Ranking antibody variants against a putative PAS/PAC sensor protein

The target was a putative PAS/PAC sensor protein from Geovibrionaceae.

Target sequence: MTDFFKQMIEKTSDGIMYVSVDGTIQYWNRGCELIFGISAKQAIGENLDIIIPERHRERHWTGFNKTARTGESAYADKMLSVPALSASGEKLVIEFSMQMIEEGGEVVGFSSIVRNITEKRGK

Its site was a mostly helical surface rich in charged side chains. The binder was an antibody Fv, with a heavy chain (HC) and a light chain (LC).

Starting design: VH: EVQLVQSGAEVKKPGASVKVSCKASGYTFTYYYMHWVRQAPGQGLEWIGYIVPRNGDTTYRRKFQGRVTMTADTSTSTVYMELSSLRSEDTAVYYCARSSEDSIGFAYWGQGTLVTVSS VL: DVQVTQSPSSLSASVGDRVTITCRSSQSLLKESGYNLLSWYLHKPGKAPQLLIYEGSNRASGVPDRFSGSGSGTDFTLTISSLQPEDFATYYCQQEWDSPYTFGQGTKVEIK

Numbering is sequential along each chain shown and follows no antibody scheme. Binder residues always carry HC or LC, and all others belong to the target. The site included acidic D49, E54 and E58, basic R55, R57, R59, K66 and R69, and polar T62 and N65, all in helices, along with N47 and Y75 in loops and P83 in a strand.

Every structure and ranking here came from computation, and no affinity was measured. Each variant was made from the best design so far, called the template, and compared with it.

1. HC S103I, in CDR-H3, came out behind the starting design in the prediction. The serine had only grazed target R59 and T62, yet with isoleucine the binder could not be placed reliably. A bulky, branched hydrophobe may fit poorly against such polar neighbours, so a light contact need not mean spare room.

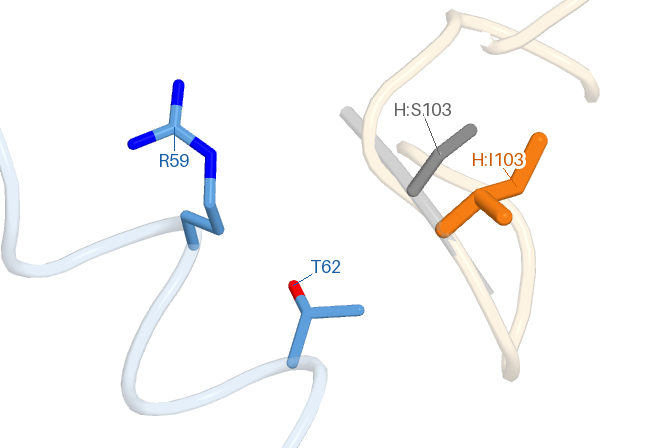
HC S103I beside target R59 and T62, with the old side chain in gray, the new one in orange and target residues in blue. These views use one predicted model apiece and draw its polar contacts as dashes; the text goes by what most predictions agree on, which may be fewer bonds.

2. With HC R54Y, in CDR-H2, the variant fell behind in the prediction. The arginine had formed a salt bridge with target D49, and the tyrosine variant gave no dependable binding geometry. Tyrosine offers size and a hydroxyl but no positive charge, which suggested that the charge pairing mattered.

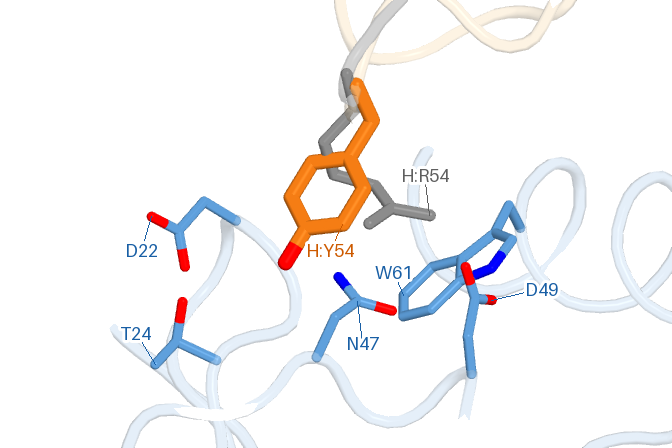
HC R54Y laid onto the template's pose, near target N47, D49 and W61.

3. The prediction put LC E55Y, in CDR-L2, behind the template. This salt bridge ran the other way, from a binder glutamate to target R59. With tyrosine the modelled complex became uncertain, probably because a neutral ring could not replace the carboxylate as the arginine's partner.

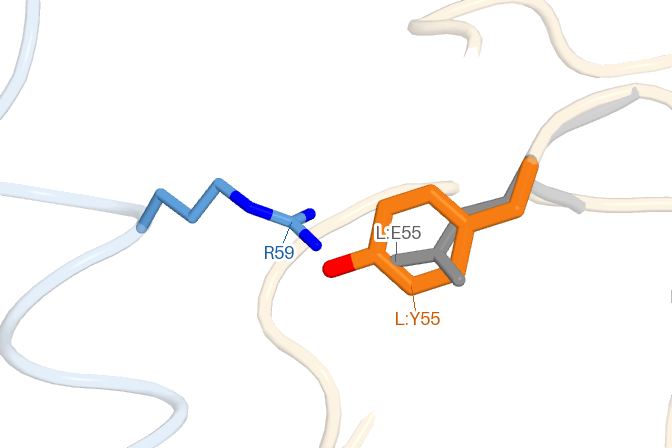
LC E55Y laid onto the template's pose, beside target R59.

4. HC Y50L, in CDR-H2, ranked behind in the prediction. The tyrosine had made only slight contact with target E54, but the leucine variant had no trustworthy placement. Leucine is shorter and cannot hydrogen bond through its side chain, so it may have had little to offer a carboxylate.

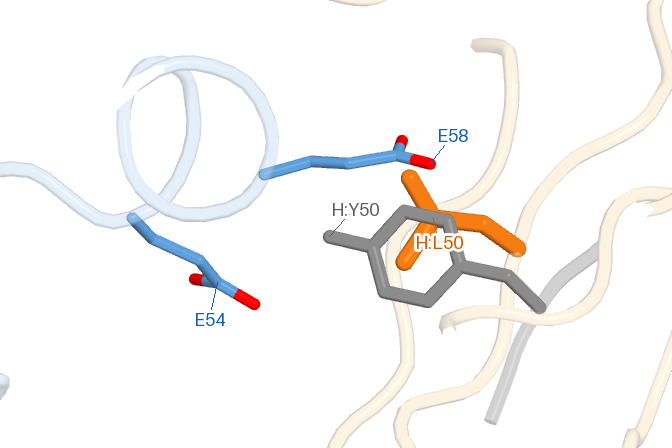
HC Y50L with target E54 and E58.

5. For HC Y33L, in CDR-H1, the predicted result was behind the template. The ring had rested against target R57 and E58, and without it the binder's position was uncertain. A flat aromatic face can lie along long charged side chains, a fit that leucine plausibly failed to reproduce.

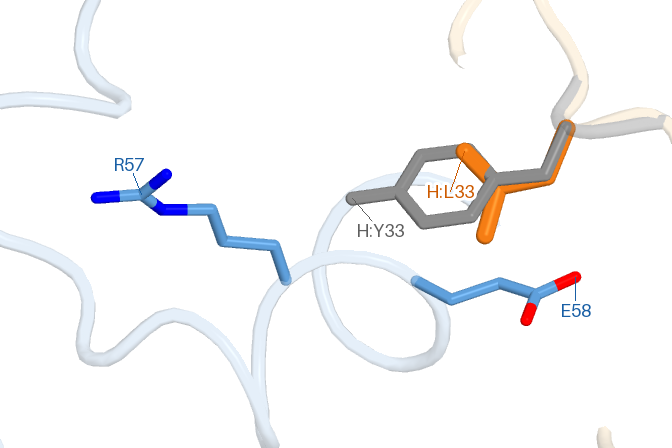
HC Y33L laid onto the template's pose, with target R57 and E58.

6. HC N55D, in CDR-H2, came out behind in the prediction, leaving the starting design as the template. The asparagine had brushed target D49, and the aspartate variant could not be placed with confidence. Since the two side chains have almost the same shape, repulsion from D49 was the likeliest cause.

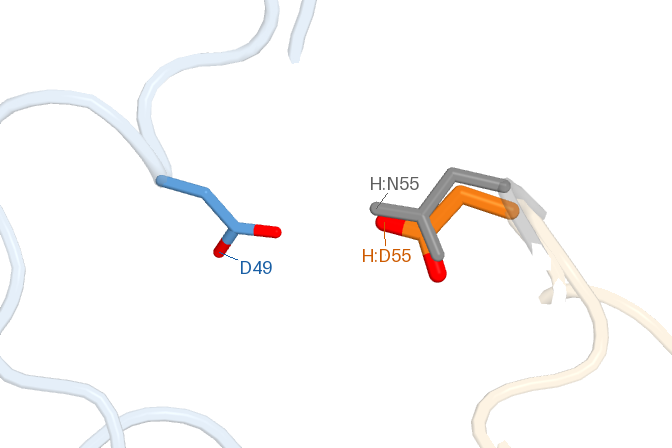
HC N55D beside target D49.

7. HC Y31K, in CDR-H1, came out ahead in the prediction and became the template. The tyrosine residue had made a backbone hydrogen bond to target N65, whereas the lysine touched N65 only lightly. A backbone bond demands no particular side chain, which may have left this position free to change, but the contacts did not explain the gain.

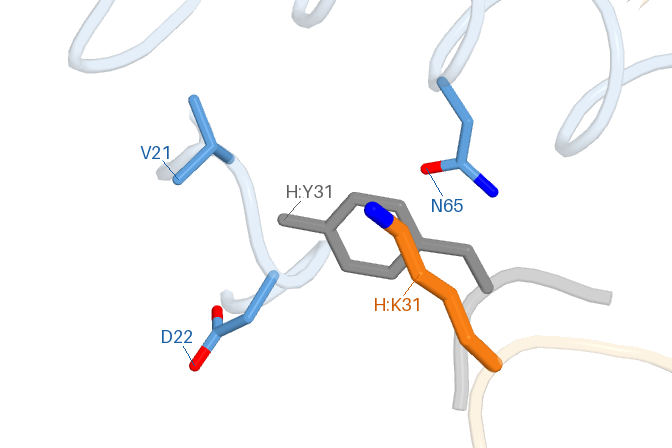
HC Y31K with target V21, D22 and N65.

8. With HC E101D, in CDR-H3, the design moved ahead in the prediction, and the mutation was carried forward. Both acids lay against target R69, so the charge and the partner were retained on a side chain one carbon shorter. Elsewhere, LC K31 now sat close to the like charge of target R55. Neither observation accounted for the improvement.

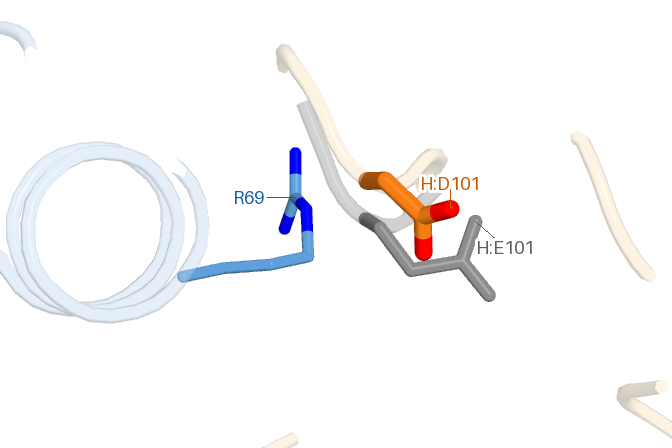
HC E101D beside target R69.

9. LC S33L, in CDR-L1, finished level with the template in the prediction and was not kept. The serine had no consistent partner, while the leucine settled against target Y75 and L80. Such hydrophobic neighbours suit leucine, but an added contact does not necessarily raise a design's rank.

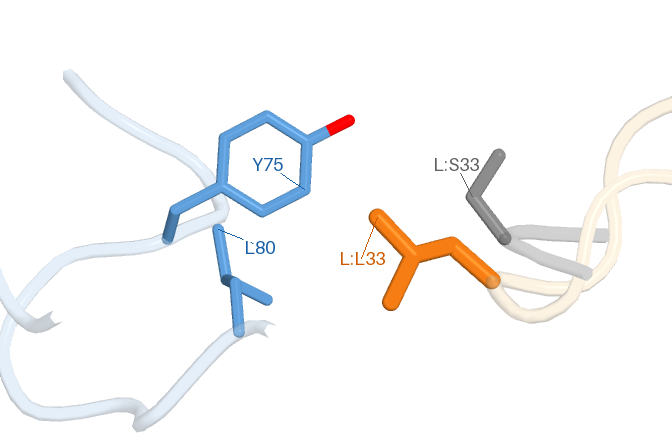
LC S33L with target Y75 and L80.

10. The prediction placed HC Y32F, in CDR-H1, behind the template. The tyrosine had leaned on target N65, and phenylalanine, lacking the hydroxyl, kept no regular contact. HC K31 also lost the packing it had by then against N65, while LC K31 no longer approached target R55. The hydroxyl may have helped seat the loop against N65 in this template.

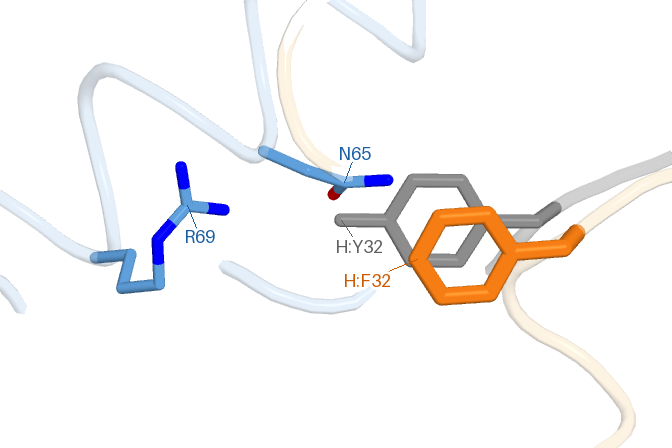
HC Y32F with target N65 and R69.

11. HC R54T, in CDR-H2, came out far behind in the prediction. In this template the arginine lay against target N47 and hydrogen bonded to it, besides pairing with D49. The threonine variant yielded no reliable complex. Taken with the tyrosine result, this suggested a need for both reach and positive charge.

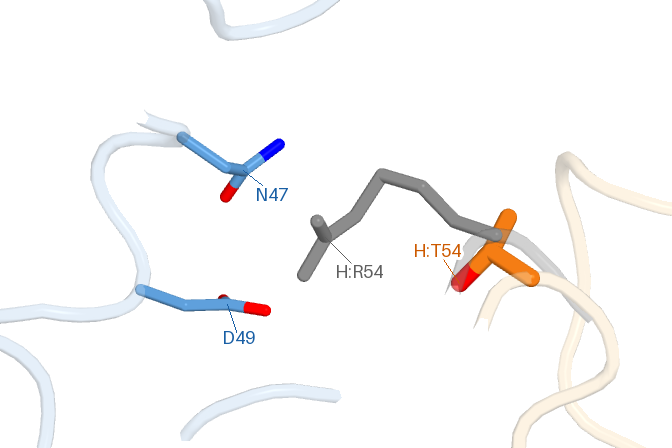
HC R54T with target N47 and D49.

12. HC H35K, in CDR-H1, left the variant far behind in the prediction. The histidine had pressed against target E58 and hydrogen bonded to it, whereas with lysine the binder's placement was unresolved. Although lysine complements glutamate in charge, this spot probably depended on the compact ring and its hydrogen bond geometry.

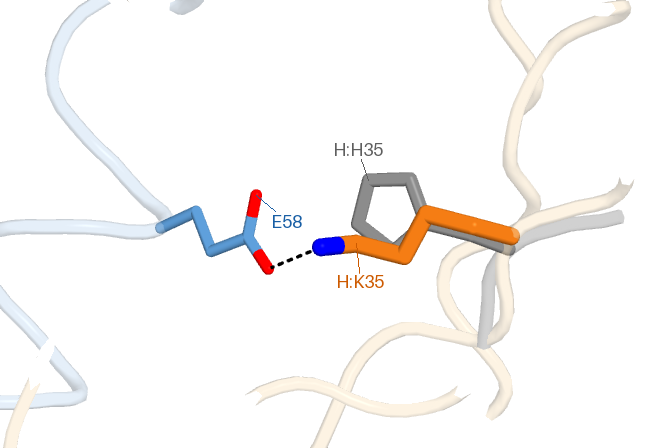
HC H35K beside target E58.

13. LC K31D, in CDR-L1, pulled ahead in the prediction and joined the template. The lysine had stood near positively charged target R55, while the aspartate formed a salt bridge with R59. Its neighbour LC E32 exchanged a salt bridge with target R121 for one with R55 and came to rest on P83, and LC W97 gained contact with R55. Reversing the charge apparently replaced repulsion with attraction and let the light chain settle onto this basic patch.

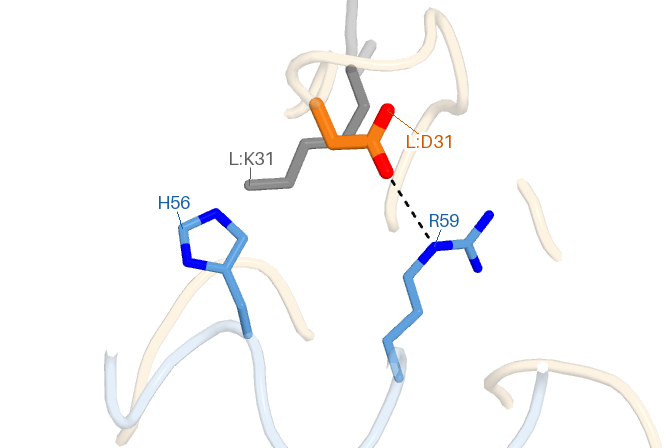
LC K31D with target H56 and R59.

14. HC Y32F, tried again on the updated template, came out level in the prediction and was not adopted. The tyrosine now only skimmed target N65 and R69, and phenylalanine again had no lasting contact. There was presumably less to lose this time, an example of how a mutation's effect can depend on its background.

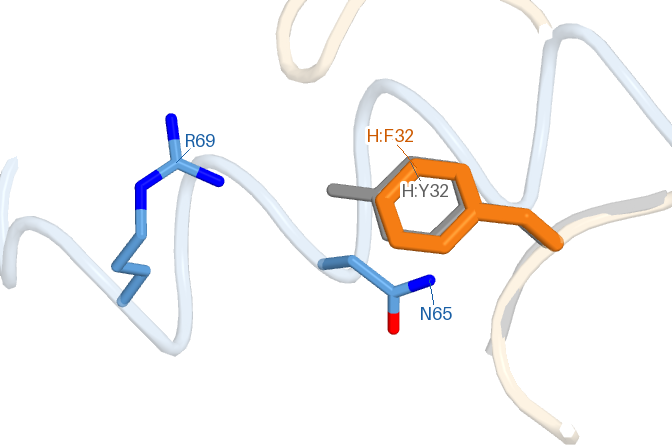
HC Y32F beside target N65 and R69.

15. For HC Y32N, the prediction was roughly a tie, and the template stood. Asparagine gave up the faint contacts with target N65 and R69, while HC S99 gained a hydrogen bond to E58. The ring seemed dispensable here, although the new bond may have offset a small loss.

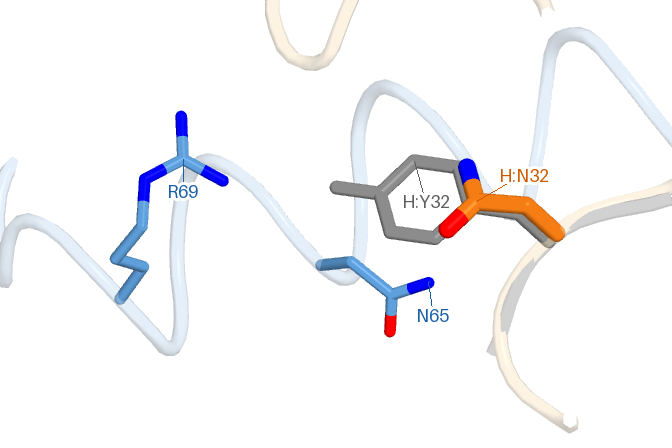
HC Y32N with target N65 and R69.

16. LC Y101H, in CDR-L3, landed neither ahead nor behind in the prediction and was set aside. Tyrosine and histidine each made marginal contact with target E58, so exchanging one polar ring for another probably altered little.

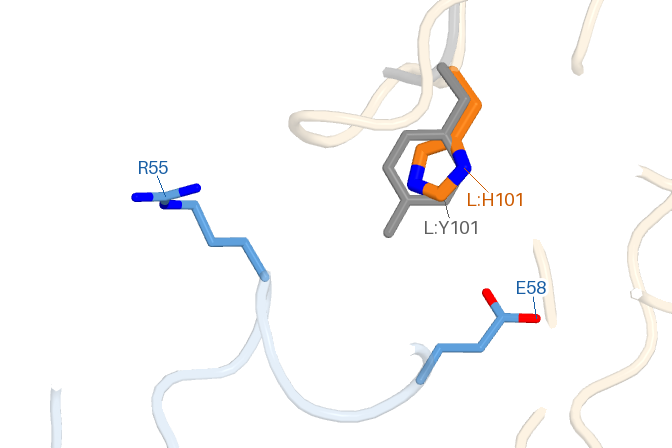
LC Y101H with target R55 and E58.

17. With LC Y35R, in CDR-L1, the variant drew level in the prediction, and the template was retained. The tyrosine had lain against target R59, while the arginine found no stable partner. That packing was apparently not essential, and the new positive charge may have escaped a penalty by staying clear of the target.

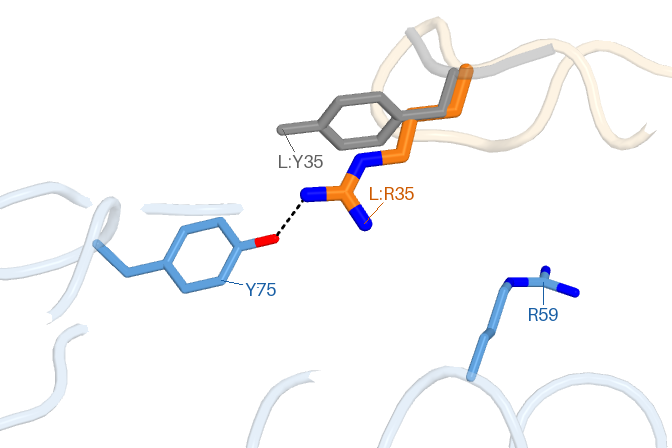
LC Y35R with target R59 and Y75.

The best design overall carried HC Y31K + HC E101D + LC K31D. It came out far ahead of the start in the prediction, with a confidently modelled interface.

Final design: VH: EVQLVQSGAEVKKPGASVKVSCKASGYTFTKYYMHWVRQAPGQGLEWIGYIVPRNGDTTYRRKFQGRVTMTADTSTSTVYMELSSLRSEDTAVYYCARSSDDSIGFAYWGQGTLVTVSS VL: DVQVTQSPSSLSASVGDRVTITCRSSQSLLDESGYNLLSWYLHKPGKAPQLLIYEGSNRASGVPDRFSGSGSGTDFTLTISSLQPEDFATYYCQQEWDSPYTFGQGTKVEIK

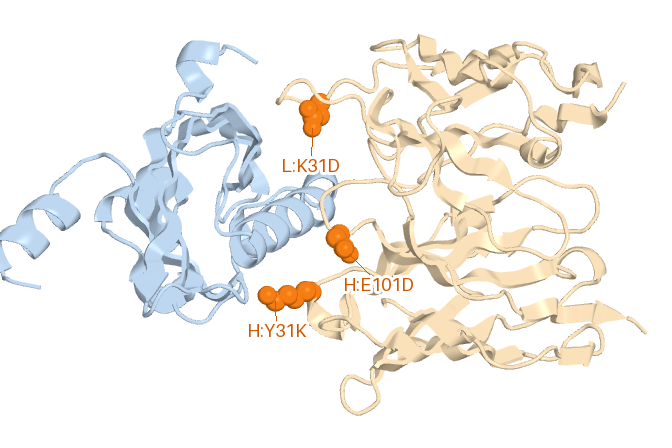
The whole final complex, with the target in pale blue, the binder in pale orange and the side chains of HC Y31K + HC E101D + LC K31D as orange spheres.

On the heavy chain, the predictions favored specific partners for the target's acids. HC R54 supplied a long, positive side chain for D49 and N47. HC H35 hydrogen bonded to E58, with the aromatic HC Y33 resting on the same residue, and HC Y50 and HC T59 hydrogen bonded to E54 in the final model. Near target N65, K66 and R69, HC K31 and HC D101 were preferred for unclear reasons, and HC D102, never varied, formed a salt bridge with R69.

On the light chain, the predictions favored acids facing the target's arginines: LC D31 and LC E55 paired with R59, and LC E32 with R55. HC I104 and LC L37 added packing around R59, as did LC W97 and LC D98 around R55, though these four and LC E32 went untested. LC positions 33, 35 and 101 tolerated the mutations tried, as did HC position 32 once LC D31 was present.

The predictions argued against removing the salt bridges to D49 and R59, or placing like charges at HC position 55 and LC position 31. They also disfavored leucine in place of the rings of HC Y33 and HC Y50, lysine in place of HC H35, and a bulky hydrophobe in place of the small HC S103.